# Mutating a minibinder against a Hyphomicrobiaceae host attachment protein

The target was a host attachment protein from a Hyphomicrobiaceae bacterium.

Target sequence: MKLGANMWIAVLDGAKGLVLVNEGTALEPRLVVRQSFSQDNPPTREQGSDRPGRMNDAVGRHKSSMEAPDLHQRAEDEFVSGIVGELEGAAAKGAFDKIVLVAPPVALGTIRKEIGRALQDKIVKEIAADYVKLPVSEIGKAVERALEG

Starting binder sequence: QRYYDLEVRFRDGGPMARIYQRDNPNEVTVEYFVRRGGNRFRVLRIFKSRAEAERFVREKVRELRREEAQ

Backbone model:
């Protein structure tokens, strides 16, 4: 399969996402950024500077459930779920016919749990990788290689 | 992203959606913010016309207001 005209590529990890569209042809691809996503969470306030003065402020809330790694993973999962929701809506409205997903394995797992029929029917390839930081041209080359194989 | 032609805010005053247009008349940017759990994320969408951007914003604001009321 080739990277055809009007094919979408969604590239994401737990912190950022991009939607690219091929506005060119399969022989001369021209990937354009249509949409971008980023986390906009409040900064973790001064964790180092507040610890000595704040340790005794945990009123009634010892180990209520979550450690810092769990909170980060939940935030990443919710971010990926949000992107899936946006893609599902676009798929249901007929914004694209074919899409390639590019995401790390954990994010692909979250996508599979959240995905609806409209988006699922249009996925032509999944690539287990974190390509968010690559130049758009390198993303295009990687997708072309994956589509051939 | 210095100028907003349109801005809508959540009840708590945080930004919900913004439309702005730069030097390219065929490039209209919508910025909107999605809240999910205790997290929020920023989405940029690029449209080729103001009419498309405004239609999208009306629909998106309706969605986000519905979620806010929950």

Every structure and effect described here was computed, and none was confirmed by experiment.

Mutant 1. With leucine in place of Arg40, on the binder's fourth strand, binding was predicted to be poorer. Arginine had formed a salt bridge and several hydrogen bonds with target Asp40 and Asn41. Leucine kept only packing and backbone pairing with Asp40, suggesting that this acidic spot favored a polar partner.

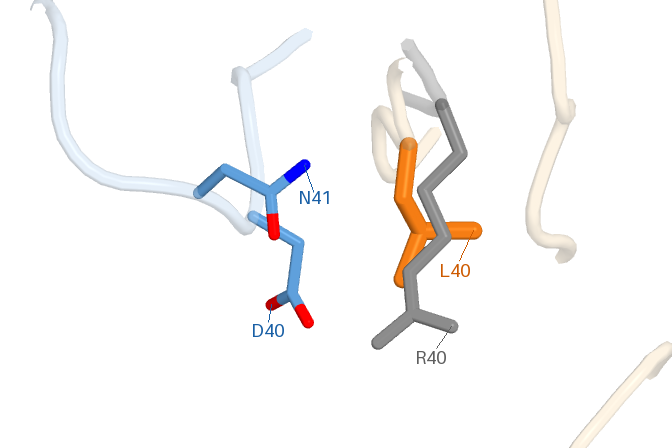
Leucine in place of Arg40 near target Asp40 and Asn41, with the old side chain gray, the new one orange and target residues blue. Throughout, dashed lines are the polar contacts of just the one model drawn; the text goes by what most predictions agree on, which may be fewer bonds.

Mutant 2. The complex bearing tyrosine in place of binder Asn39, also on the fourth strand, was predicted to be tighter than the parent's. Asparagine had hydrogen-bonded to target Asn41 and touched Ala75. Tyrosine gave up that bond but lay against Asn41 and helical Arg74, Ala75 and Glu78, while binder Arg36 gained a salt bridge to Glu78. The broad ring probably covered the helix better. This mutant became the parent.

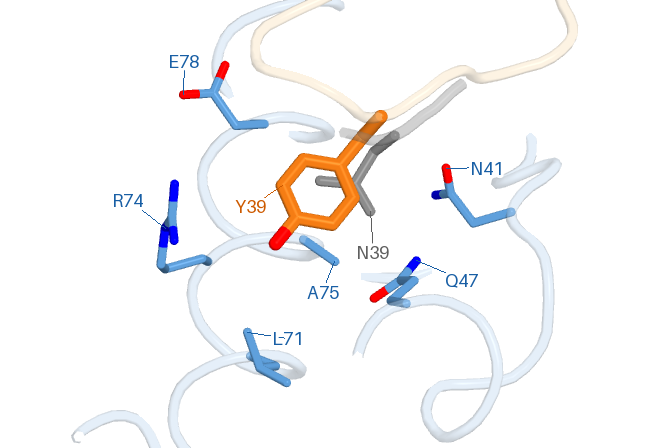
Tyrosine in place of Asn39, with target Asn41, Arg74, Ala75 and Glu78.

Mutant 3. Threonine in place of binder Tyr39 lowered the predicted affinity. It hydrogen-bonded to target Glu78 and touched Phe79, but no longer reached Asn41, Arg74 or Ala75, and binder Arg36 lost its bridge to Glu78. New hydrogen bonds apparently could not replace the ring's coverage.

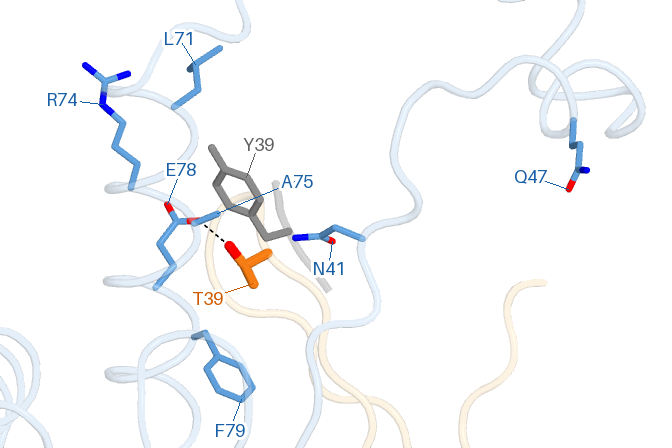
Threonine in place of Tyr39, with target Arg74, Ala75, Glu78 and Phe79.

Mutant 4. For asparagine in place of binder Tyr39 together with arginine in place of Lys48, the computed outcome was a loss. Asparagine hydrogen-bonded to target Asn41 and Glu78, but the helix packing and binder Arg36's bridge to Glu78 disappeared. In the binder's loop, Arg48 kept lysine's salt bridge to target Glu23 but sat near the like charge of target Arg30. Either mutation could have contributed.

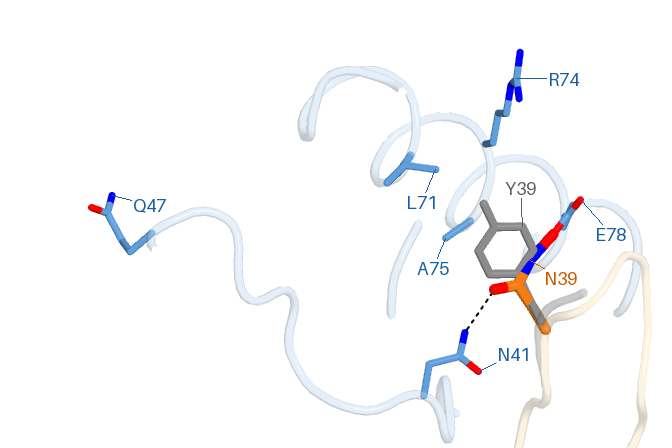
Asparagine in place of Tyr39, with target Asn41, Arg74, Ala75 and Glu78.

Mutant 5. With histidine in place of Arg42, on the fourth strand, the binder was expected to hold the target less tightly. Backbone pairing with target Ser38 survived, and histidine added packing there, so the contacts did not explain the decline.

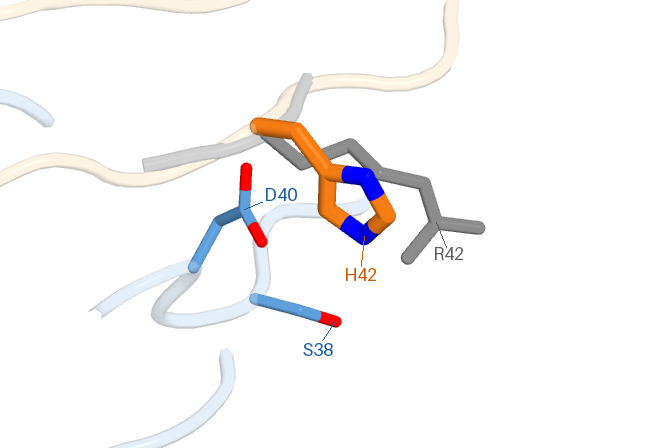
Histidine in place of Arg42, with target Ser38 and Asp40.

Mutant 6. With proline in place of binder Phe41 and leucine in place of Arg42, predicted binding was far poorer. The complex could not be modelled reliably. In the parent, Phe41 had rested on target Phe79 and Gly82, and Arg42 had paired with Ser38. Proline could have removed aromatic packing and distorted the strand, though leucine's share was unknown.

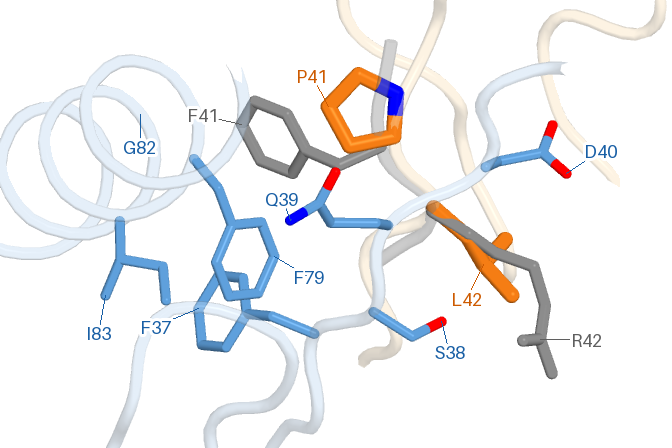
Proline in place of Phe41 and leucine in place of Arg42, laid onto the parent's pose near target Ser38, Phe79 and Gly82.

Mutant 7. The complex with asparagine in place of binder Lys48 was modelled as tighter than the parent's. This loop position traded a salt bridge with target Glu23 for a hydrogen bond to target Arg34, and binder Arg45 no longer sat close to that arginine. A neutral side chain plausibly suited the positive neighborhood better. This mutant became the parent.

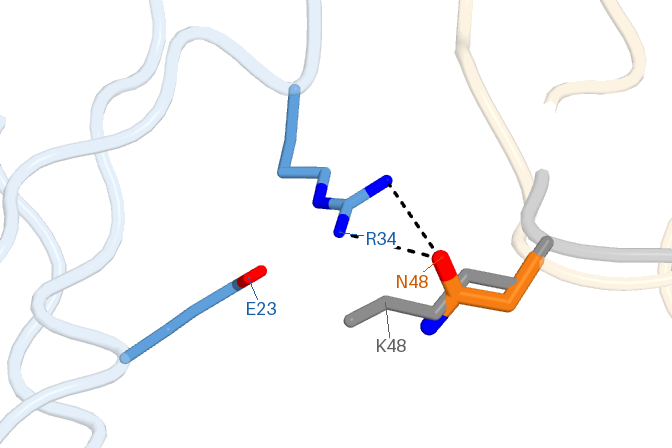
Asparagine in place of Lys48, with target Glu23 and Arg34.

Mutant 8. Isoleucine in place of binder Leu44 neither raised nor lowered the predicted affinity appreciably. Both residues paired with target Ser36 through the backbone alone, so side-chain branching seemed unimportant. The parent was retained.

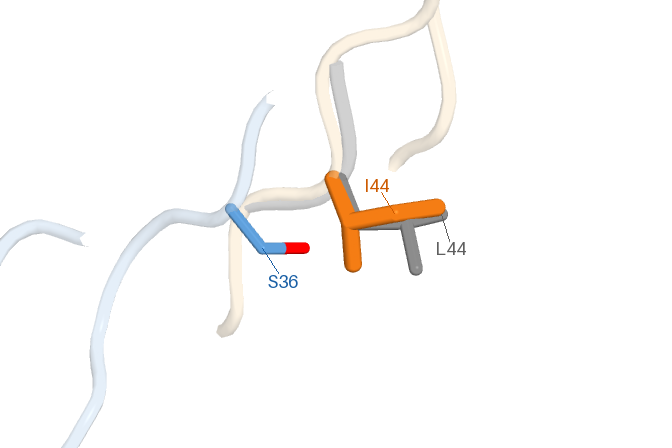
Isoleucine in place of Leu44, with target Ser36.

Mutant 9. For threonine in place of binder Tyr39 plus arginine in place of Phe41, the predicted outcome was a large loss. No dependable bound arrangement emerged. Both rings that had lain against the target helix were gone. Threonine alone had cost less in an earlier parent, hinting that a charge was unwelcome beside target Phe79.

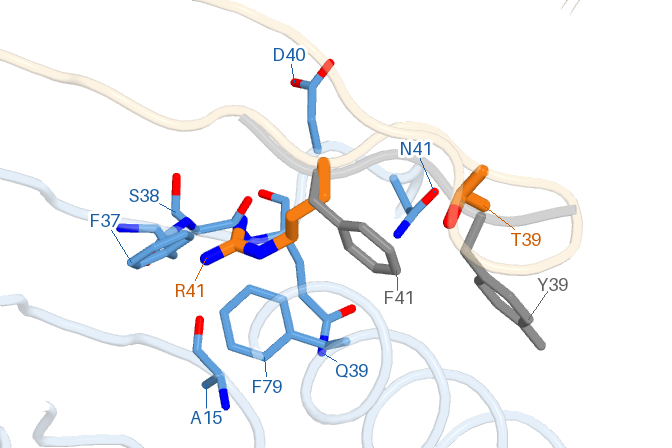
Threonine in place of Tyr39 and arginine in place of Phe41, laid onto the parent's pose near target Phe37, Asn41 and Phe79.

Mutant 10. Given arginine in place of Leu44, the binder was expected to bind about as tightly as the parent. Backbone pairing with target Ser36 again persisted with no side-chain contact, which probably explained why even a charge was tolerated. The mutation was not kept.

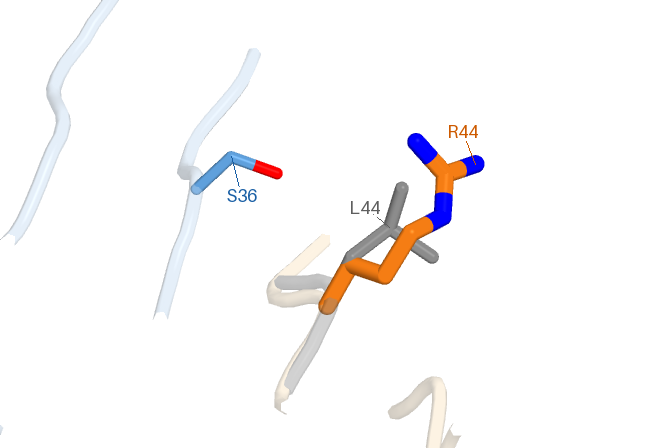
Arginine in place of Leu44, with target Ser36.

Mutant 11. With alanine in place of binder Arg42, binding was predicted to be poorer. Pairing with target Ser38 held, and binder Phe41 gained contact with target Glu86. As with histidine, no lost contact accounted for the result; arginine may have offered longer-range attraction to target Asp40.

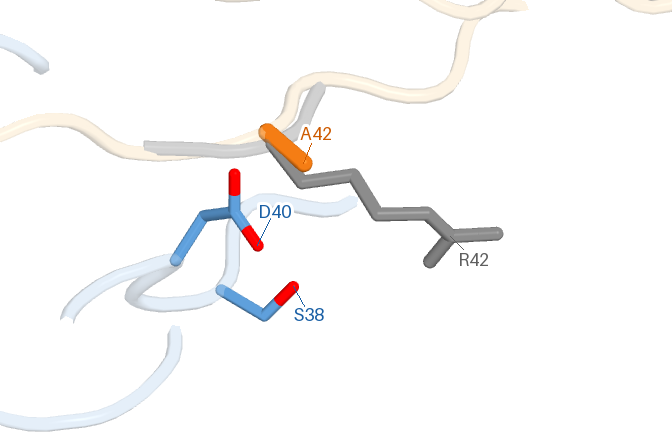
Alanine in place of Arg42, with target Ser38 and Asp40.

Mutant 12. The complex bearing proline in place of binder Arg45 was computed to be about as tight as the parent's. Both residues touched target Gln35. On the binder's helix, Glu63 gained a salt bridge to target Lys93, while Lys60 came near that same positive charge. Proline often disrupts strands, but this position made no backbone hydrogen bond to the target, perhaps explaining the tolerance. The parent stayed.

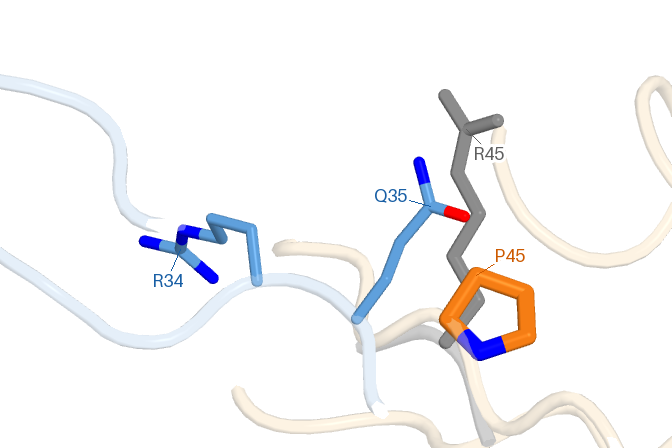
Proline in place of Arg45, with target Arg34 and Gln35.

Mutant 13. Asparagine in place of both binder Gly37 and Arg40 left the predicted affinity about level. In the loop, Asn37 hydrogen-bonded to target Glu78, which glycine had only grazed. Binder Asn40 lost the salt bridge and one hydrogen bond to target Asp40 but kept its backbone bonds to Asp40 and Asn41. Gain and loss may have cancelled, and neither mutation was kept.

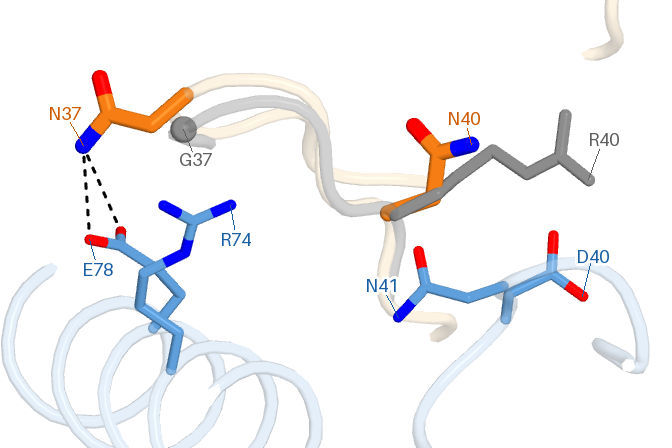
Asparagine in place of Gly37 and Arg40, with target Asp40, Asn41, Arg74 and Glu78.

Mutant 14. For lysine in place of binder Arg45 with isoleucine in place of Val61, the predicted outcome was a gain. Lysine touched target Gln35 as arginine had, and helical position 61 made no lasting target contact before or after. The contacts offered no explanation, and neither mutation could be credited alone. Both passed into the new parent.

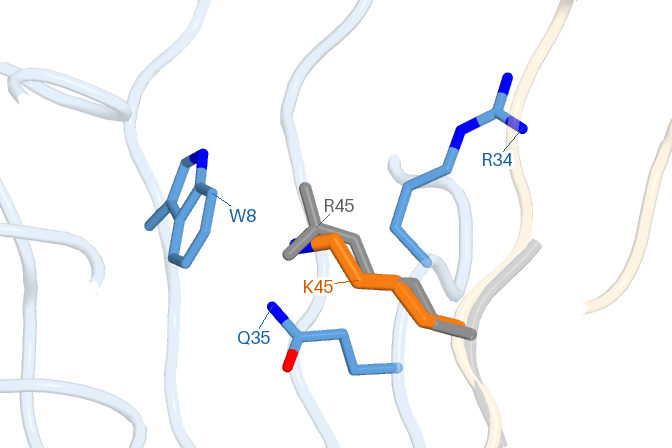
Lysine in place of Arg45, with target Trp8, Arg34 and Gln35.

Mutant 15. With histidine in place of Tyr39 and tyrosine in place of Arg40, the binder was expected to bind far less tightly. Histidine touched only target Ala75, and Tyr40 kept only backbone pairing with target Asp40. Binder Arg36 lost its bridges to target Glu78 and Glu114, and binder Phe33 left Asp40. Helix coverage and charge pairing thus shrank together, probably compounding the damage.

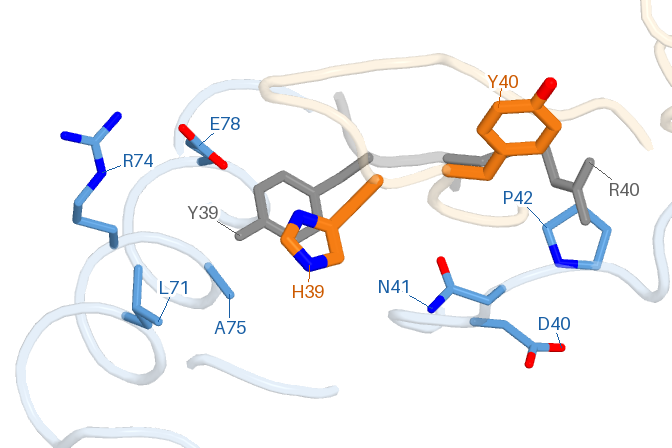
Histidine in place of Tyr39 and tyrosine in place of Arg40, with target Asp40, Asn41, Ala75 and Glu78.

Mutant 16. With lysine in place of binder Val34 and threonine in place of Tyr39, predicted binding was far poorer. On the third strand, lysine formed a salt bridge with target Glu86, which valine had scarcely reached. Threonine, however, contacted only target Glu78, and binder Arg40 and Phe41 also lost contacts. The new bridge did not rescue the mutant, although lysine's own effect was not isolated.

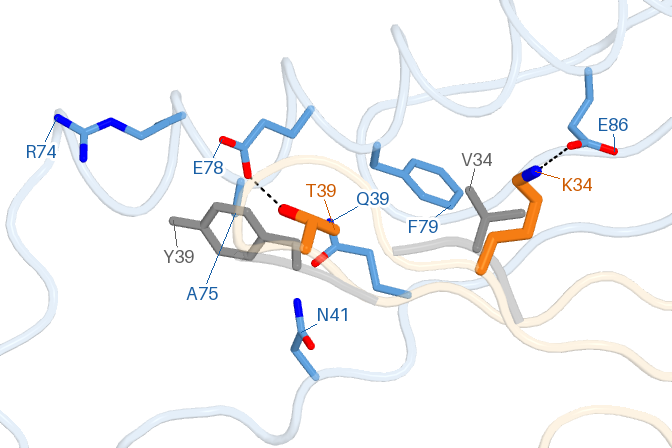
Lysine in place of Val34 and threonine in place of Tyr39, with target Arg74, Ala75, Glu78 and Glu86.

Mutant 17. The complex with valine in place of binder Ile46 was predicted to differ little from the parent's. Backbone pairing with target Arg34 remained, while binder Phe41 exchanged contact with target Glu78 for Phe37. The extra carbon of isoleucine seemed dispensable, and the parent was retained.

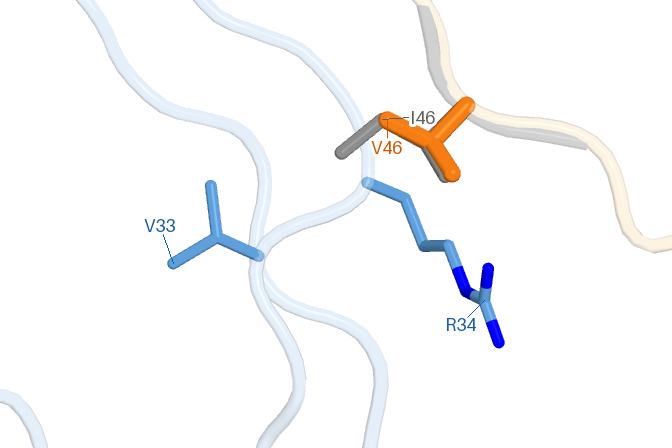
Valine in place of Ile46, with target Val33 and Arg34.

The best design was mutant 14, which carried Tyr39, Lys45, Asn48 and Ile61. Its interface was modelled with confidence, and its predicted binding was far better than the starting binder's.

Final binder sequence: QRYYDLEVRFRDGGPMARIYQRDNPNEVTVEYFVRRGGYRFRVLKIFNSRAEAERFVREKIRELRREEAQ

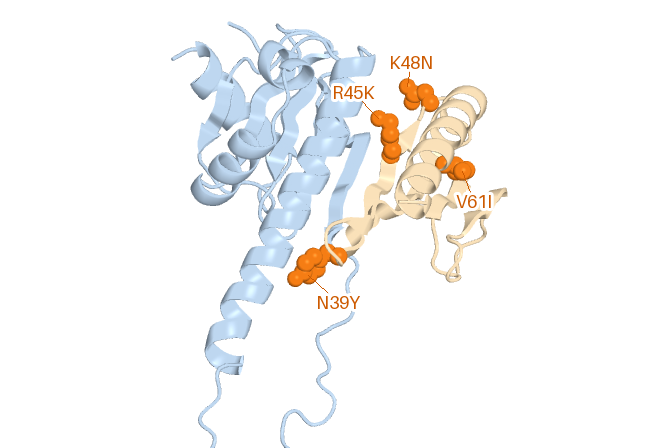
The final complex, with the target pale blue, the binder pale orange and side chains that differ from the start as orange spheres.

Overall, the predictions favored a binder strand whose positions 40, 42, 44 and 46 paired with the backbone of target Asp40, Ser38, Ser36 and Arg34. Against the target helix, they favored tyrosine at binder position 39, covering Arg74, Ala75 and Glu78, and phenylalanine at 41 beside Phe79, although Phe41 was only ever replaced alongside another mutation. They also favored arginine at 40 facing target Asp40, arginine at 42 for less evident reasons, and neutral asparagine at 48 beside target Arg34. Binder Arg36, Glu59, Lys60 and Glu63 supplied further salt bridges but were never varied.

Binder positions 44 and 46 tolerated the changes tried, and 45 accepted proline or, together with Ile61, lysine. The predictions argued against smaller polar residues at 39, leucine at 40, histidine or alanine at 42, and, less certainly, proline or arginine at 41.